Changing a nanobody against 6-carboxy-5,6,7,8-tetrahydropterin synthase

Our target is 6-carboxy-5,6,7,8-tetrahydropterin synthase from an Acidobacteriota bacterium: MPPEFRVRVEARFEAAHFLREYRGISEPLHGHSYKVEAELAARGGGVDGDAIAVDFVSAKRKLELLAKRLDYGCINDVAPFTEINPSAENIAEWFARELQQAVDDENAVVTAVTVWEGPVNSVTYTP

Our starting nanobody, numbered sequentially along the chain, is: QVQLQESGGGLEQAGDSLRLSCAASGLTLRVIAAGWFRQAPGKEREFVAYITVDNDKTYYTNSVKGRFTISRDNAKNTVYLQMNSLKPEDTAVYYCARKVLLDDDDPYDTTRYWGQGTQVTVSS

In silico complex, binder last:
Amino acid sequence: MPPEFRVRVEARFEAAHFLREYRGISEPLHGHSYKVEAELAARGGGVDGDAIAVDFVSAKRKLELLAKRLDYGCINDVAPFTEINPSAENIAEWFARELQQAVDDENAVVTAVTVWEGPVNSVTYTP
Amino acid sequence: QVQLQESGGGLEQAGDSLRLSCAASGLTLRVIAAGWFRQAPGKEREFVAYITVDNDKTYYTNSVKGRFTISRDNAKNTVYLQMNSLKPEDTAVYYCARKVLLDDDDPYDTTRYWGQGTQVTVSS
């Protein structure tokens, strides 16, 4: 088995959200400082012909572009969060799905995404 | 050369009010949002409030809702933070920021400019 390299990149953004409750009361709109961290690996492991497993400059830029879609806004206004609650769990899955699509042409797999709400509370999604 | 300058910080007592101002100079790019952040000693910088320019919609972190108000004066290139009912927990260096558009054809091609910060200290 070739060695597995995991590349980690992160981005930060500030956004507001509220969770719609299914029992009649929604929480008030409020904001958080978020951090999102993504782990990526090359499909099949190892490195390519240029000794790169995942181009972390490209991956970081793409993660930052996704974060900018939420930044300085209300997450509930950005699909699919117009329909599903923007919980940390759903936000982490959204980042994983969108980042995977953004890196599909780079022979990379998103292996985990972690979203922090504030400095200490986080959720990790593993596709 | 873009410069953001905060002013209005100082020493206050709990329950007092304070108004911060942030004037921008040299900023020619289209501003799409403006905000205030704060950093208390030993803590990470946290967002306090921001306002989106196209619709003047305002957003606040939970600990300041109902007490702080962000506003802007476009003619003066100035953003304000009115801070009422101050608490010792509001003690921090306050930074202003502008989110600007780098490419009119890509709404997410943005960057932020930051000010130098102004100290707010609230004693009980």
């Amino acid at each position: 088995m070739p060695p597995e390299f995991r590349v980690r990149v992160e981005a930060r953004f500030e956004a507001a959200h509220f969770l719609r409750e299914y029992r009649g009361i929604s929480e008030p709109l409020h904001g958080h400082s978020y951090k999102v961290e993504a782990e990526l690996a090359a499909r099949g492991g190892g490195v390519d012909g240029d000794a790169i497993a995942v181009d972390f400059v490209s991956a970081k830029r793409k993660l930052e572009l996704l974060a900018k879609r939420l930044d300085y806004g209300c997450i509930n206004d950005v699909a699919p969060f117009t329909e599903i609650n923007p919980s940390a769990e759903n936000i982490a899955e959204w980042f994983a799905r969108e980042l995977q699509q953004a890196v599909d042409d780079e022979n990379a797999v998103v292996t985990a995404v972690t979203v922090w709400e504030g400095p200490v509370n986080s959720v990790t999604y593993t596709p | 050369q873009v410069q953001l300058q905060e002013s209005g910080g100082g020493l206050e007592q709990a329950g007092d009010s304070l108004r911060l101002s942030c004037a921008a100079s040299g900023l020619t790019l289209r501003v799409i949002a403006a905000g205030w952040f704060r950093q208390a000693p030993g803590k990470e910088r946290e967002f306090v409030a921001y306002i989106t320019v196209d619709n003047d919609k305002t957003y606040y972190t939970n600990s300041v809702k109902g007490r702080f108000t962000i506003s802007r004066d476009n003619a003066k290139n100035t953003v304000y933070l009115q801070m009422n009912s101050l608490k010792p927990e509001d003690t921090a260096v306050y930074y202003c920021a502008r989110k600007v558009l780098l490419d009119d054809d890509d709404p997410y091609d943005t960057t932020r400019y930051w000010g130098q910060g102004t100290q707010v200290t609230v004693s009980s």

Every structure and every effect on binding described here comes from computation, and none has been measured.

1. We begin with Y50F in the binder's CDR2. Tyr50 rests against target Tyr72 and Gly73 and hydrogen bonds to the backbone of Ala16 and Gly73. The variant is superior by the score and becomes the parent sequence, the design we build on. Phe50 gives up both hydrogen bonds, keeps the packing and adds target Ala15. Perhaps the ring is what matters here, and the hydroxyl's bonds do not repay the cost of burying it.

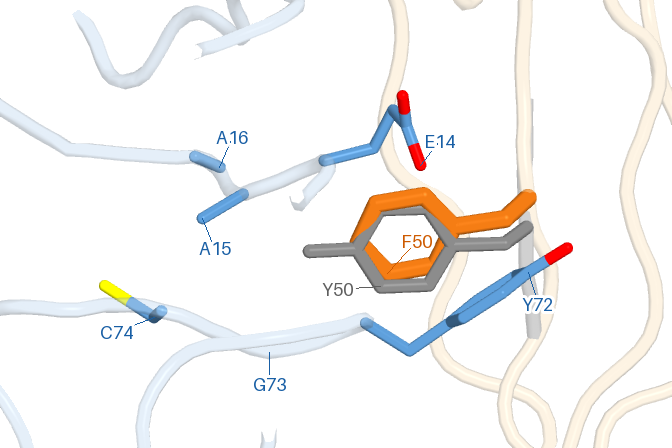
Y50F is shown with the old side chain in gray, the new one in orange, and target residues including Ala15, Ala16, Tyr72 and Gly73 in blue. Only one of the repeated predictions is pictured each time, with dashes for its possible hydrogen bonds; some don't hold up in repeat predictions, and the text doesn't count them.

2. Next is Y59W, also in CDR2, where Tyr59 lies against target Ala16, Leu29 and Cys74. By the score this is inferior, so we keep tyrosine. The variant has no reliably predicted pose, and we can only guess that the larger indole fits this surface poorly.

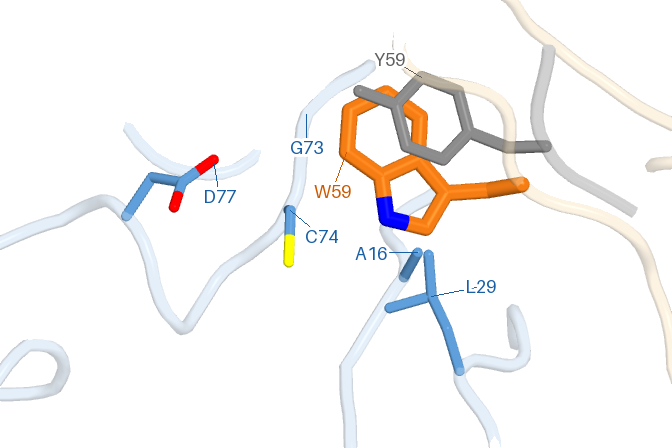
Y59W appears beside target Ala16, Leu29 and Cys74.

3. A33W takes us to CDR1, where the methyl group of Ala33 sits against target Tyr72. The result is far inferior to the parent sequence and is dropped. The nanobody can no longer be placed with confidence. With alanine already reaching the target's ring, there is probably no room for tryptophan.

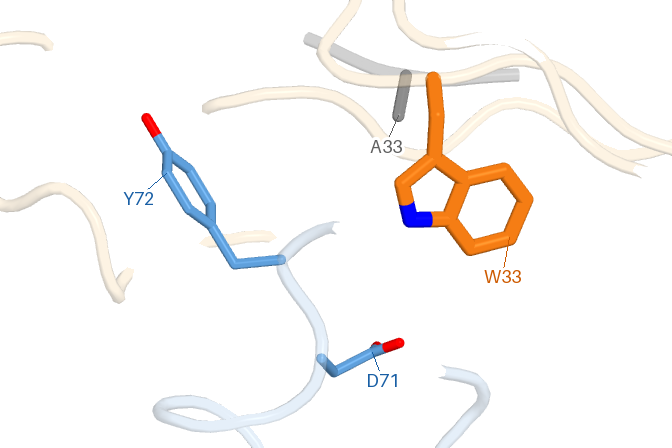
A33W is drawn with target Asp71 and Tyr72.

4. This step combines three changes, A34F/G35M/T110Q. Ala34 and Gly35 in CDR1 only graze target Tyr72, while Thr110 in CDR3 has a backbone hydrogen bond with target Lys68. The score rates the combination far inferior, and we discard it. No trustworthy pose emerges. Two larger side chains near Tyr72 could cause crowding, but we cannot single out one change.

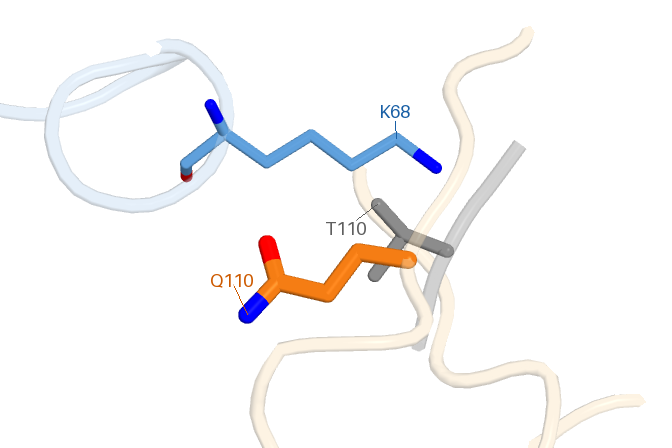
The T110Q change is shown near target Lys68.

5. Now consider R112N in CDR3. Arg112 forms salt bridges with target Glu14 and Asp71 and leans on Tyr72. The variant comes out about level, and the parent sequence stays. Asn112 makes only glancing contact with Asp71 and Tyr72. Losing two salt bridges at no evident cost suggests that they contribute little overall, perhaps because charged groups must shed water to pair.

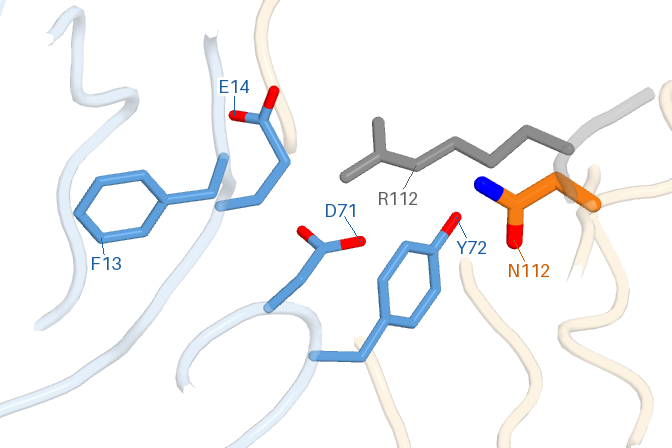
R112N is seen among target Glu14, Asp71 and Tyr72.

6. R112Q replaces the same arginine, with its bridges to target Glu14 and Asp71 and its contact with Tyr72. This is far superior by the score, and we carry it forward. Gln112 both hydrogen bonds to and packs against Glu14 and Tyr72. The nanobody also shifts: its framework Phe47 leaves target Glu14, His32 and Ser33 for Ala16 and His30, and its Glu44 meets target Pro119. Glutamine is one methylene longer than asparagine, which plausibly lets its amide reach partners the shorter residue misses. The new pose may supply part of the gain.

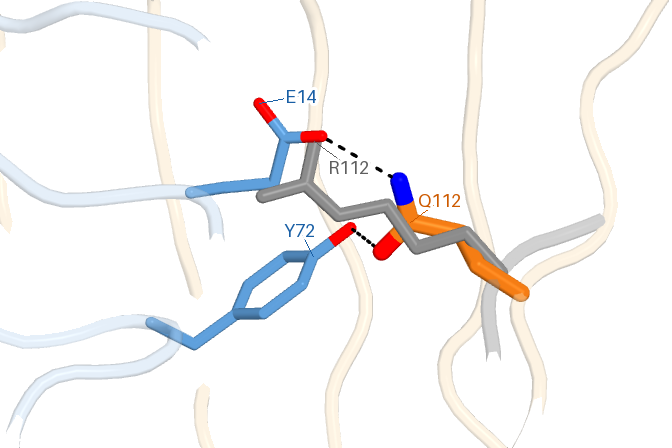
R112Q is shown with target Glu14 and Tyr72, the old binder overlaid on the new pose.

7. A97W/Y108E/Q112H alters three CDR3 positions. Ala97 brushes target Tyr72, Tyr108 lies along Leu65 and Lys68, and Gln112 bonds to Glu14 and Tyr72. Together they prove far inferior, and none is kept. There is no dependable pose to inspect. Added bulk at 97, the missing ring at 108 and the missing amide at 112 are all possible causes.

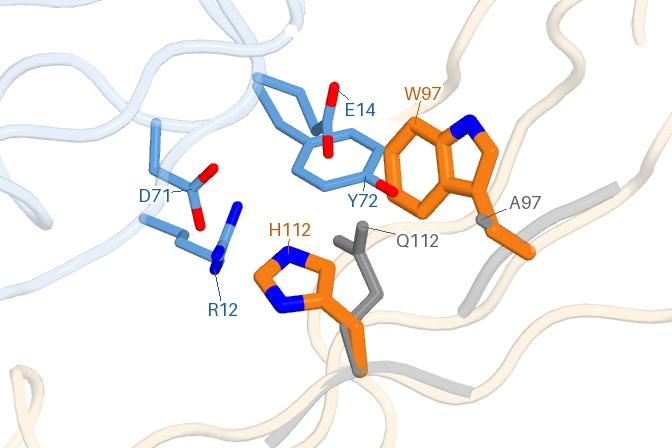
Q112H and A97W are superimposed on the earlier pose, near target Arg12, Glu14, Asp71 and Tyr72.

8. With Q112F, we exchange only the amide that bonds to target Glu14 and Tyr72, putting a ring in its place. The score is far inferior, so glutamine remains. The prediction settles on no clear pose. Phenylalanine cannot make those hydrogen bonds, and a bulky nonpolar ring is probably a poor neighbor for the Glu14 carboxylate.

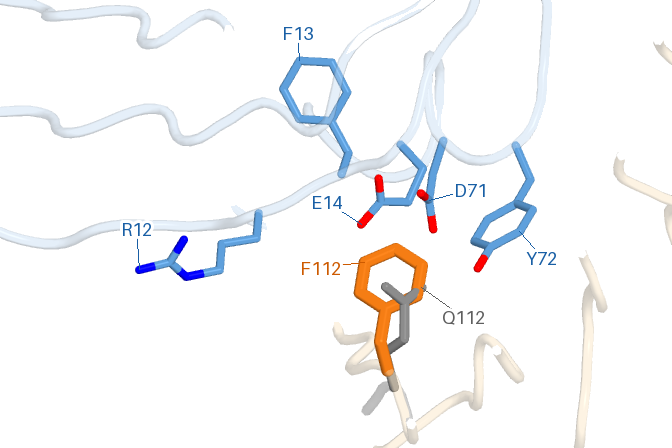
Q112F is laid onto the earlier pose beside target Glu14, Asp71 and Tyr72.

9. In A34M/F50Y/T52V, binder Ala34 and CDR2's Thr52 start out scarcely touching target Tyr72, while Phe50 contacts Glu14, Ala15 and Tyr72. This set is far inferior by the score and is left behind. Met34 and Val52 stay marginal, and Tyr50 recovers its bonds to the backbone of target Ala16 and Gly73. The pose slides toward the original arrangement, with binder Phe47 back on target Glu14 and His32 and binder Glu44 paired with Arg12. Step 1 makes the hydroxyl a suspect, although the other changes may contribute.

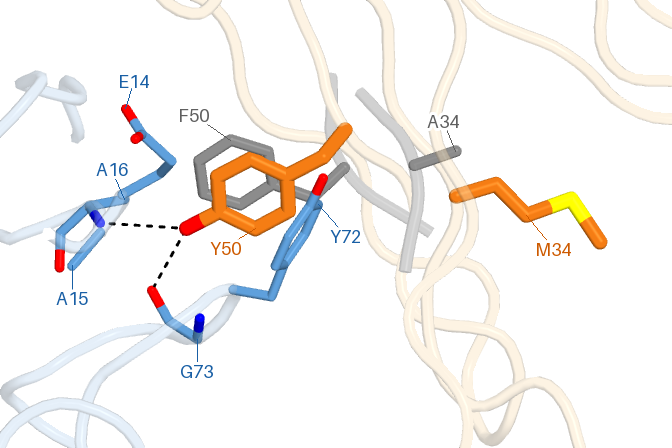
F50Y and A34M appear with target Glu14, Ala16, Tyr72 and Gly73.

10. G35Q adds a side chain to a CDR1 glycine that only skims target Tyr72. It turns out far inferior to the parent sequence, and glycine stays. The binding geometry is too uncertain to read. Glycine may be needed for lack of space, or for the nanobody's own fold, which would also fit the methionine in step 4.

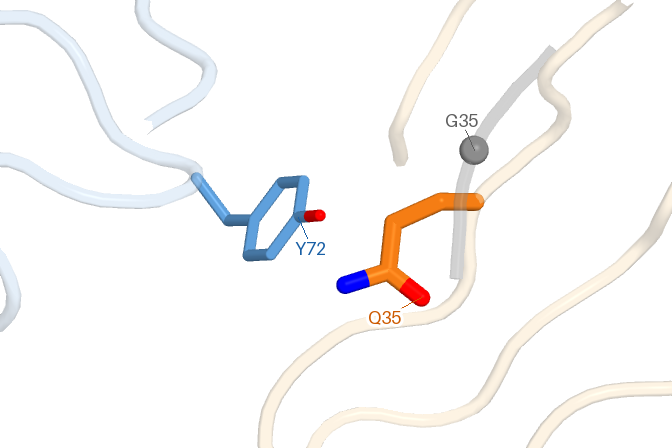
G35Q is pictured next to target Tyr72.

11. F50T puts a small polar residue in place of the CDR2 ring that covers target Glu14, Ala15 and Tyr72. By the score it is far inferior, and we retain Phe50. Thr50 reaches only Tyr72. The pose moves, taking binder Phe47 off target Ala16 and His30 and breaking the bond from binder Thr61 to the Leu29 backbone. Alongside the tyrosine results, this suggests that position 50 needs a broad nonpolar face without a hydroxyl.

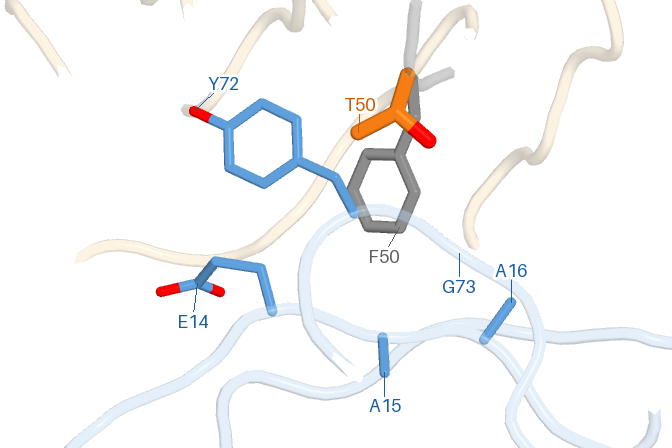
F50T is shown against target Glu14, Ala15 and Tyr72.

12. K57Q removes a positive charge from CDR2, where Lys57 has only faint contact with target Asp77. The outcome is far inferior, leaving the parent sequence as it is. Gln57 finds no lasting partner, and the nanobody shifts, again losing the Phe47 contacts with target Ala16 and His30 and the Thr61 bond to Leu29. The lysine's slight contact hardly explains so large an effect, though attraction to Asp77 might help orient the binder.

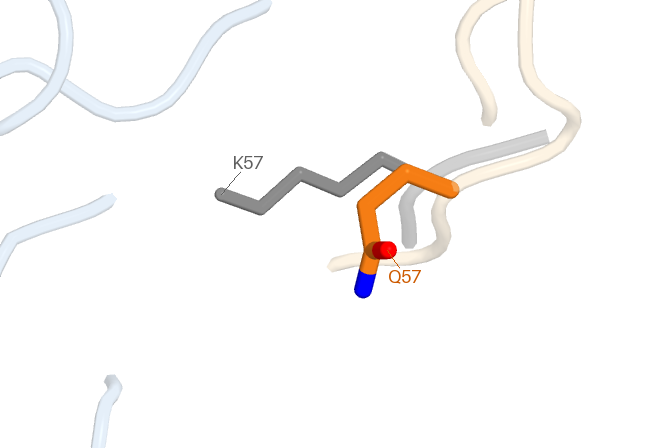
K57Q is shown with the old binder overlaid on the new pose and no target residue near enough to draw.

13. T52Q/D106N/P107A spans CDR2 and CDR3. Thr52 grazes target Tyr72, Asp106 forms a salt bridge with Arg61, and Pro107 lightly touches Lys68. The score finds this variant superior, and all three changes enter the parent sequence. Gln52 hydrogen bonds to the Tyr72 backbone, Ala107 gains a backbone hydrogen bond with Lys68, and Asn106 has no persistent contact. Binder Tyr108 also trades target Lys68 for Arg61. Longer reach at 52 and a freer backbone at 107 could both help, but this step cannot separate them.

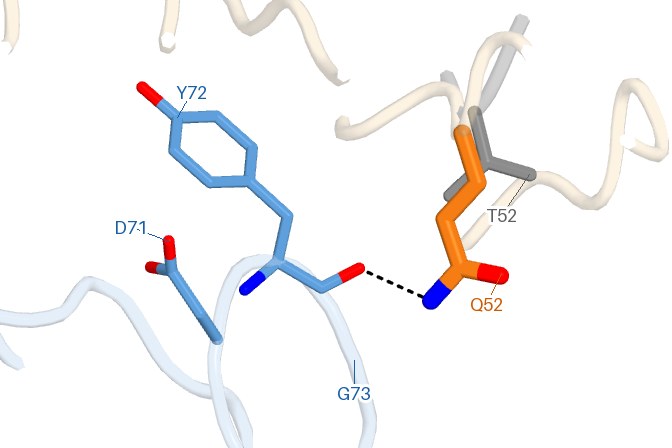
T52Q is drawn beside target Asp71, Tyr72 and Gly73.

14. A107P returns proline to CDR3, where Ala107 has that backbone bond with target Lys68. The two designs are roughly equal by the score, and alanine stays. Pro107 packs against target Leu65 and Lys68, which may compensate for the lost bond. So the gain in step 13 probably owes more to position 52, position 106 or both.

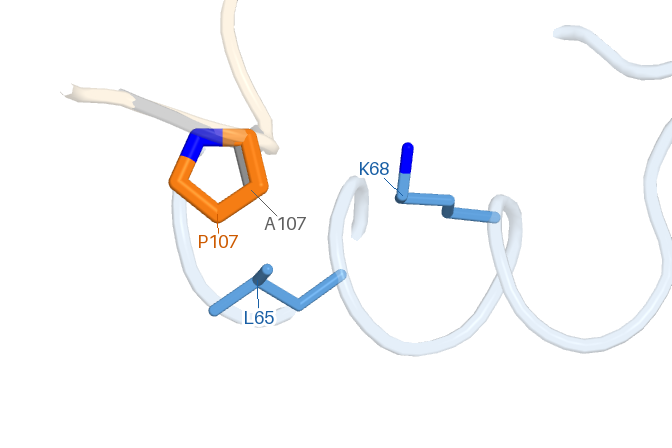
A107P sits alongside target Leu65 and Lys68.

15. I32Y/Y59R/A97W makes one change in each CDR. Ile32 just reaches target Lys68, Tyr59 rests on Gly73 and Cys74, and Ala97 is at the edge of Tyr72. We get a far inferior score and keep none of them. No convincing pose is predicted. Trp97 also appears in step 7, which hints at crowding, but it has company both times and cannot be blamed alone.

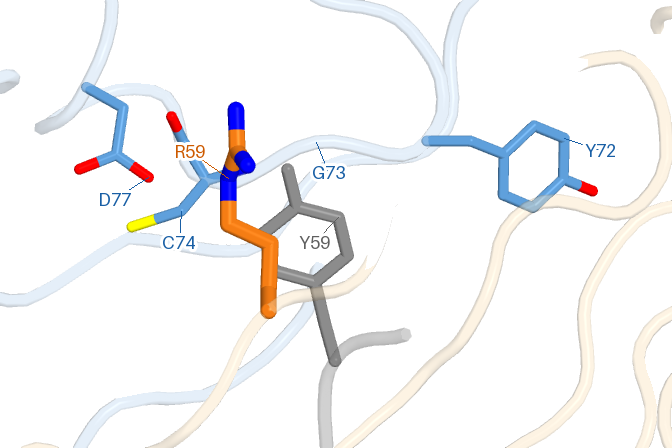
Y59R is seen with target Tyr72, Gly73, Cys74 and Asp77.

16. A34E introduces an acid in CDR1, where Ala34 has minimal contact with target Tyr72. The score is essentially unchanged, and we stay with the parent sequence. Glu34 is just as peripheral as alanine. This position apparently tolerates a longer, charged side chain, so size at 34 alone is a doubtful explanation for steps 4 and 9.

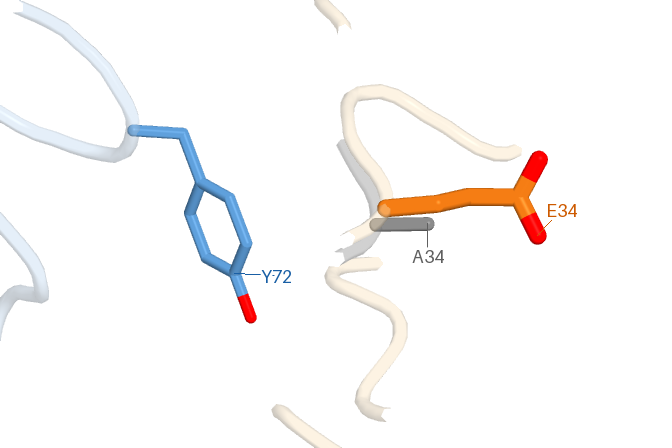
A34E is displayed near target Tyr72.

17. A107P/Y108D/Q112D brings a proline and two acids into CDR3. Ala107 bonds to target Lys68, Tyr108 lies on Arg61 and Leu65, and Gln112 engages Glu14 and Tyr72. The variant is inferior by the score and is set aside. Pro107 and Asp108 make little or no contact, while Asp112 still touches Tyr72 but sits near the like charge of target Asp71. Repulsion and lost packing are likely costs. New contacts may soften them, including a salt bridge from binder Arg45 to target Glu14 and a hydrogen bond from binder Tyr59 to Asp77.

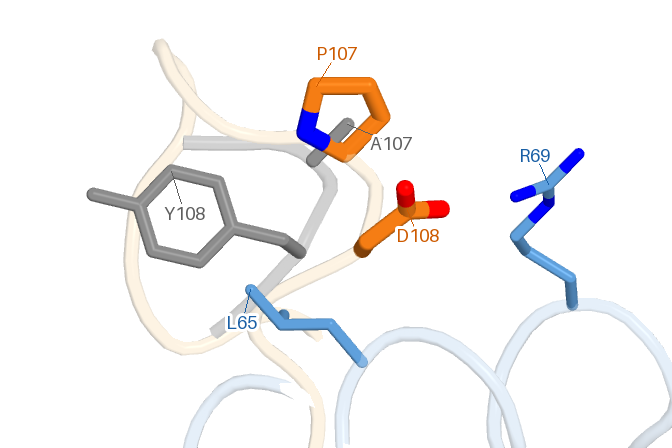
Y108D and A107P appear with target Leu65 and Arg69, the old binder overlaid on the new pose.

18. N106D/Y108G/Q112R also lies within CDR3. Asn106 has no stable partner, Tyr108 contacts target Arg61 and Leu65, and Gln112 hydrogen bonds to Glu14 and Tyr72. Against the parent sequence it scores as far inferior, and it is not adopted. Neither Asp106 nor Gly108 holds a contact, while Arg112 restores the salt bridges to Glu14 and Asp71. Undoing step 6 probably explains some of the loss, and removing the ring at 108 may add to it.

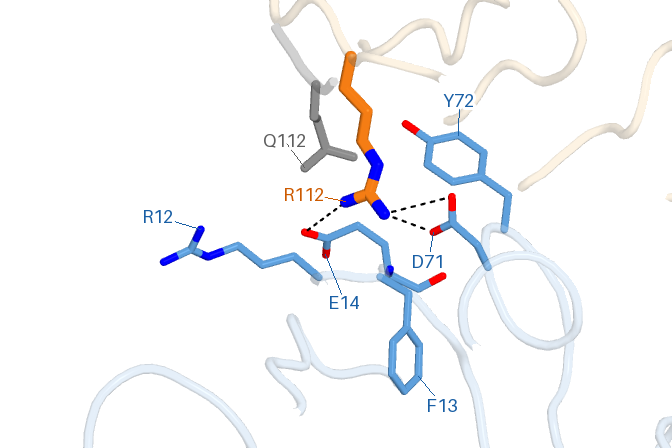
Q112R is shown among target Glu14, Asp71 and Tyr72.

The best design overall comes from step 13 and carries Y50F/T52Q/D106N/P107A/R112Q. It is far superior to the start by the score, and its interface is predicted with moderate confidence. Its sequence is: QVQLQESGGGLEQAGDSLRLSCAASGLTLRVIAAGWFRQAPGKEREFVAFIQVDNDKTYYTNSVKGRFTISRDNAKNTVYLQMNSLKPEDTAVYYCARKVLLDDDNAYDTTQYWGQGTQVTVSS

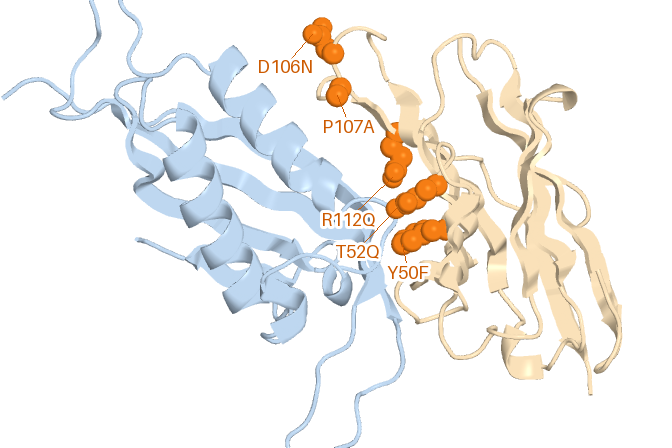
The whole final complex has the target in pale blue, the binder in pale orange, and side chains that differ from the start as orange spheres.

So what does this target want from a binder? The predicted interface centers on target Tyr72, surrounded by binder Ala33, Phe50, Gln52, Lys99 and Gln112, with target Glu14 alongside. The predictions most clearly favor phenylalanine at 50, a nonpolar ring that outperforms tyrosine and threonine, and glutamine at 112, a neutral amide long enough to reach both Glu14 and Tyr72. Glutamine at 52 is favored too, though only as part of a combination.

Around that center, the predictions favor keeping the positive Lys57, which pairs with target Asp77 in the final model, and Tyr59, which covers Gly73 and Cys74. Binder Tyr108 lies on the target helix bearing Arg61 and Leu65, though it is never changed alone. Binder Lys99 pairs with target Asp71, and framework residues, notably Phe47, Thr61 and Asn62, meet the target stretch from Pro28 to Gly31, but their preferences remain untested.

The predictions argue against enlarging binder positions 33 and 35, and against tryptophan at 59 or phenylalanine at 112, while allowing some freedom at 34 and 107. They also give no reason to collect polar bonds for their own sake: the favored design does without the hydrogen bonds of Tyr50 and the salt bridges of Arg112.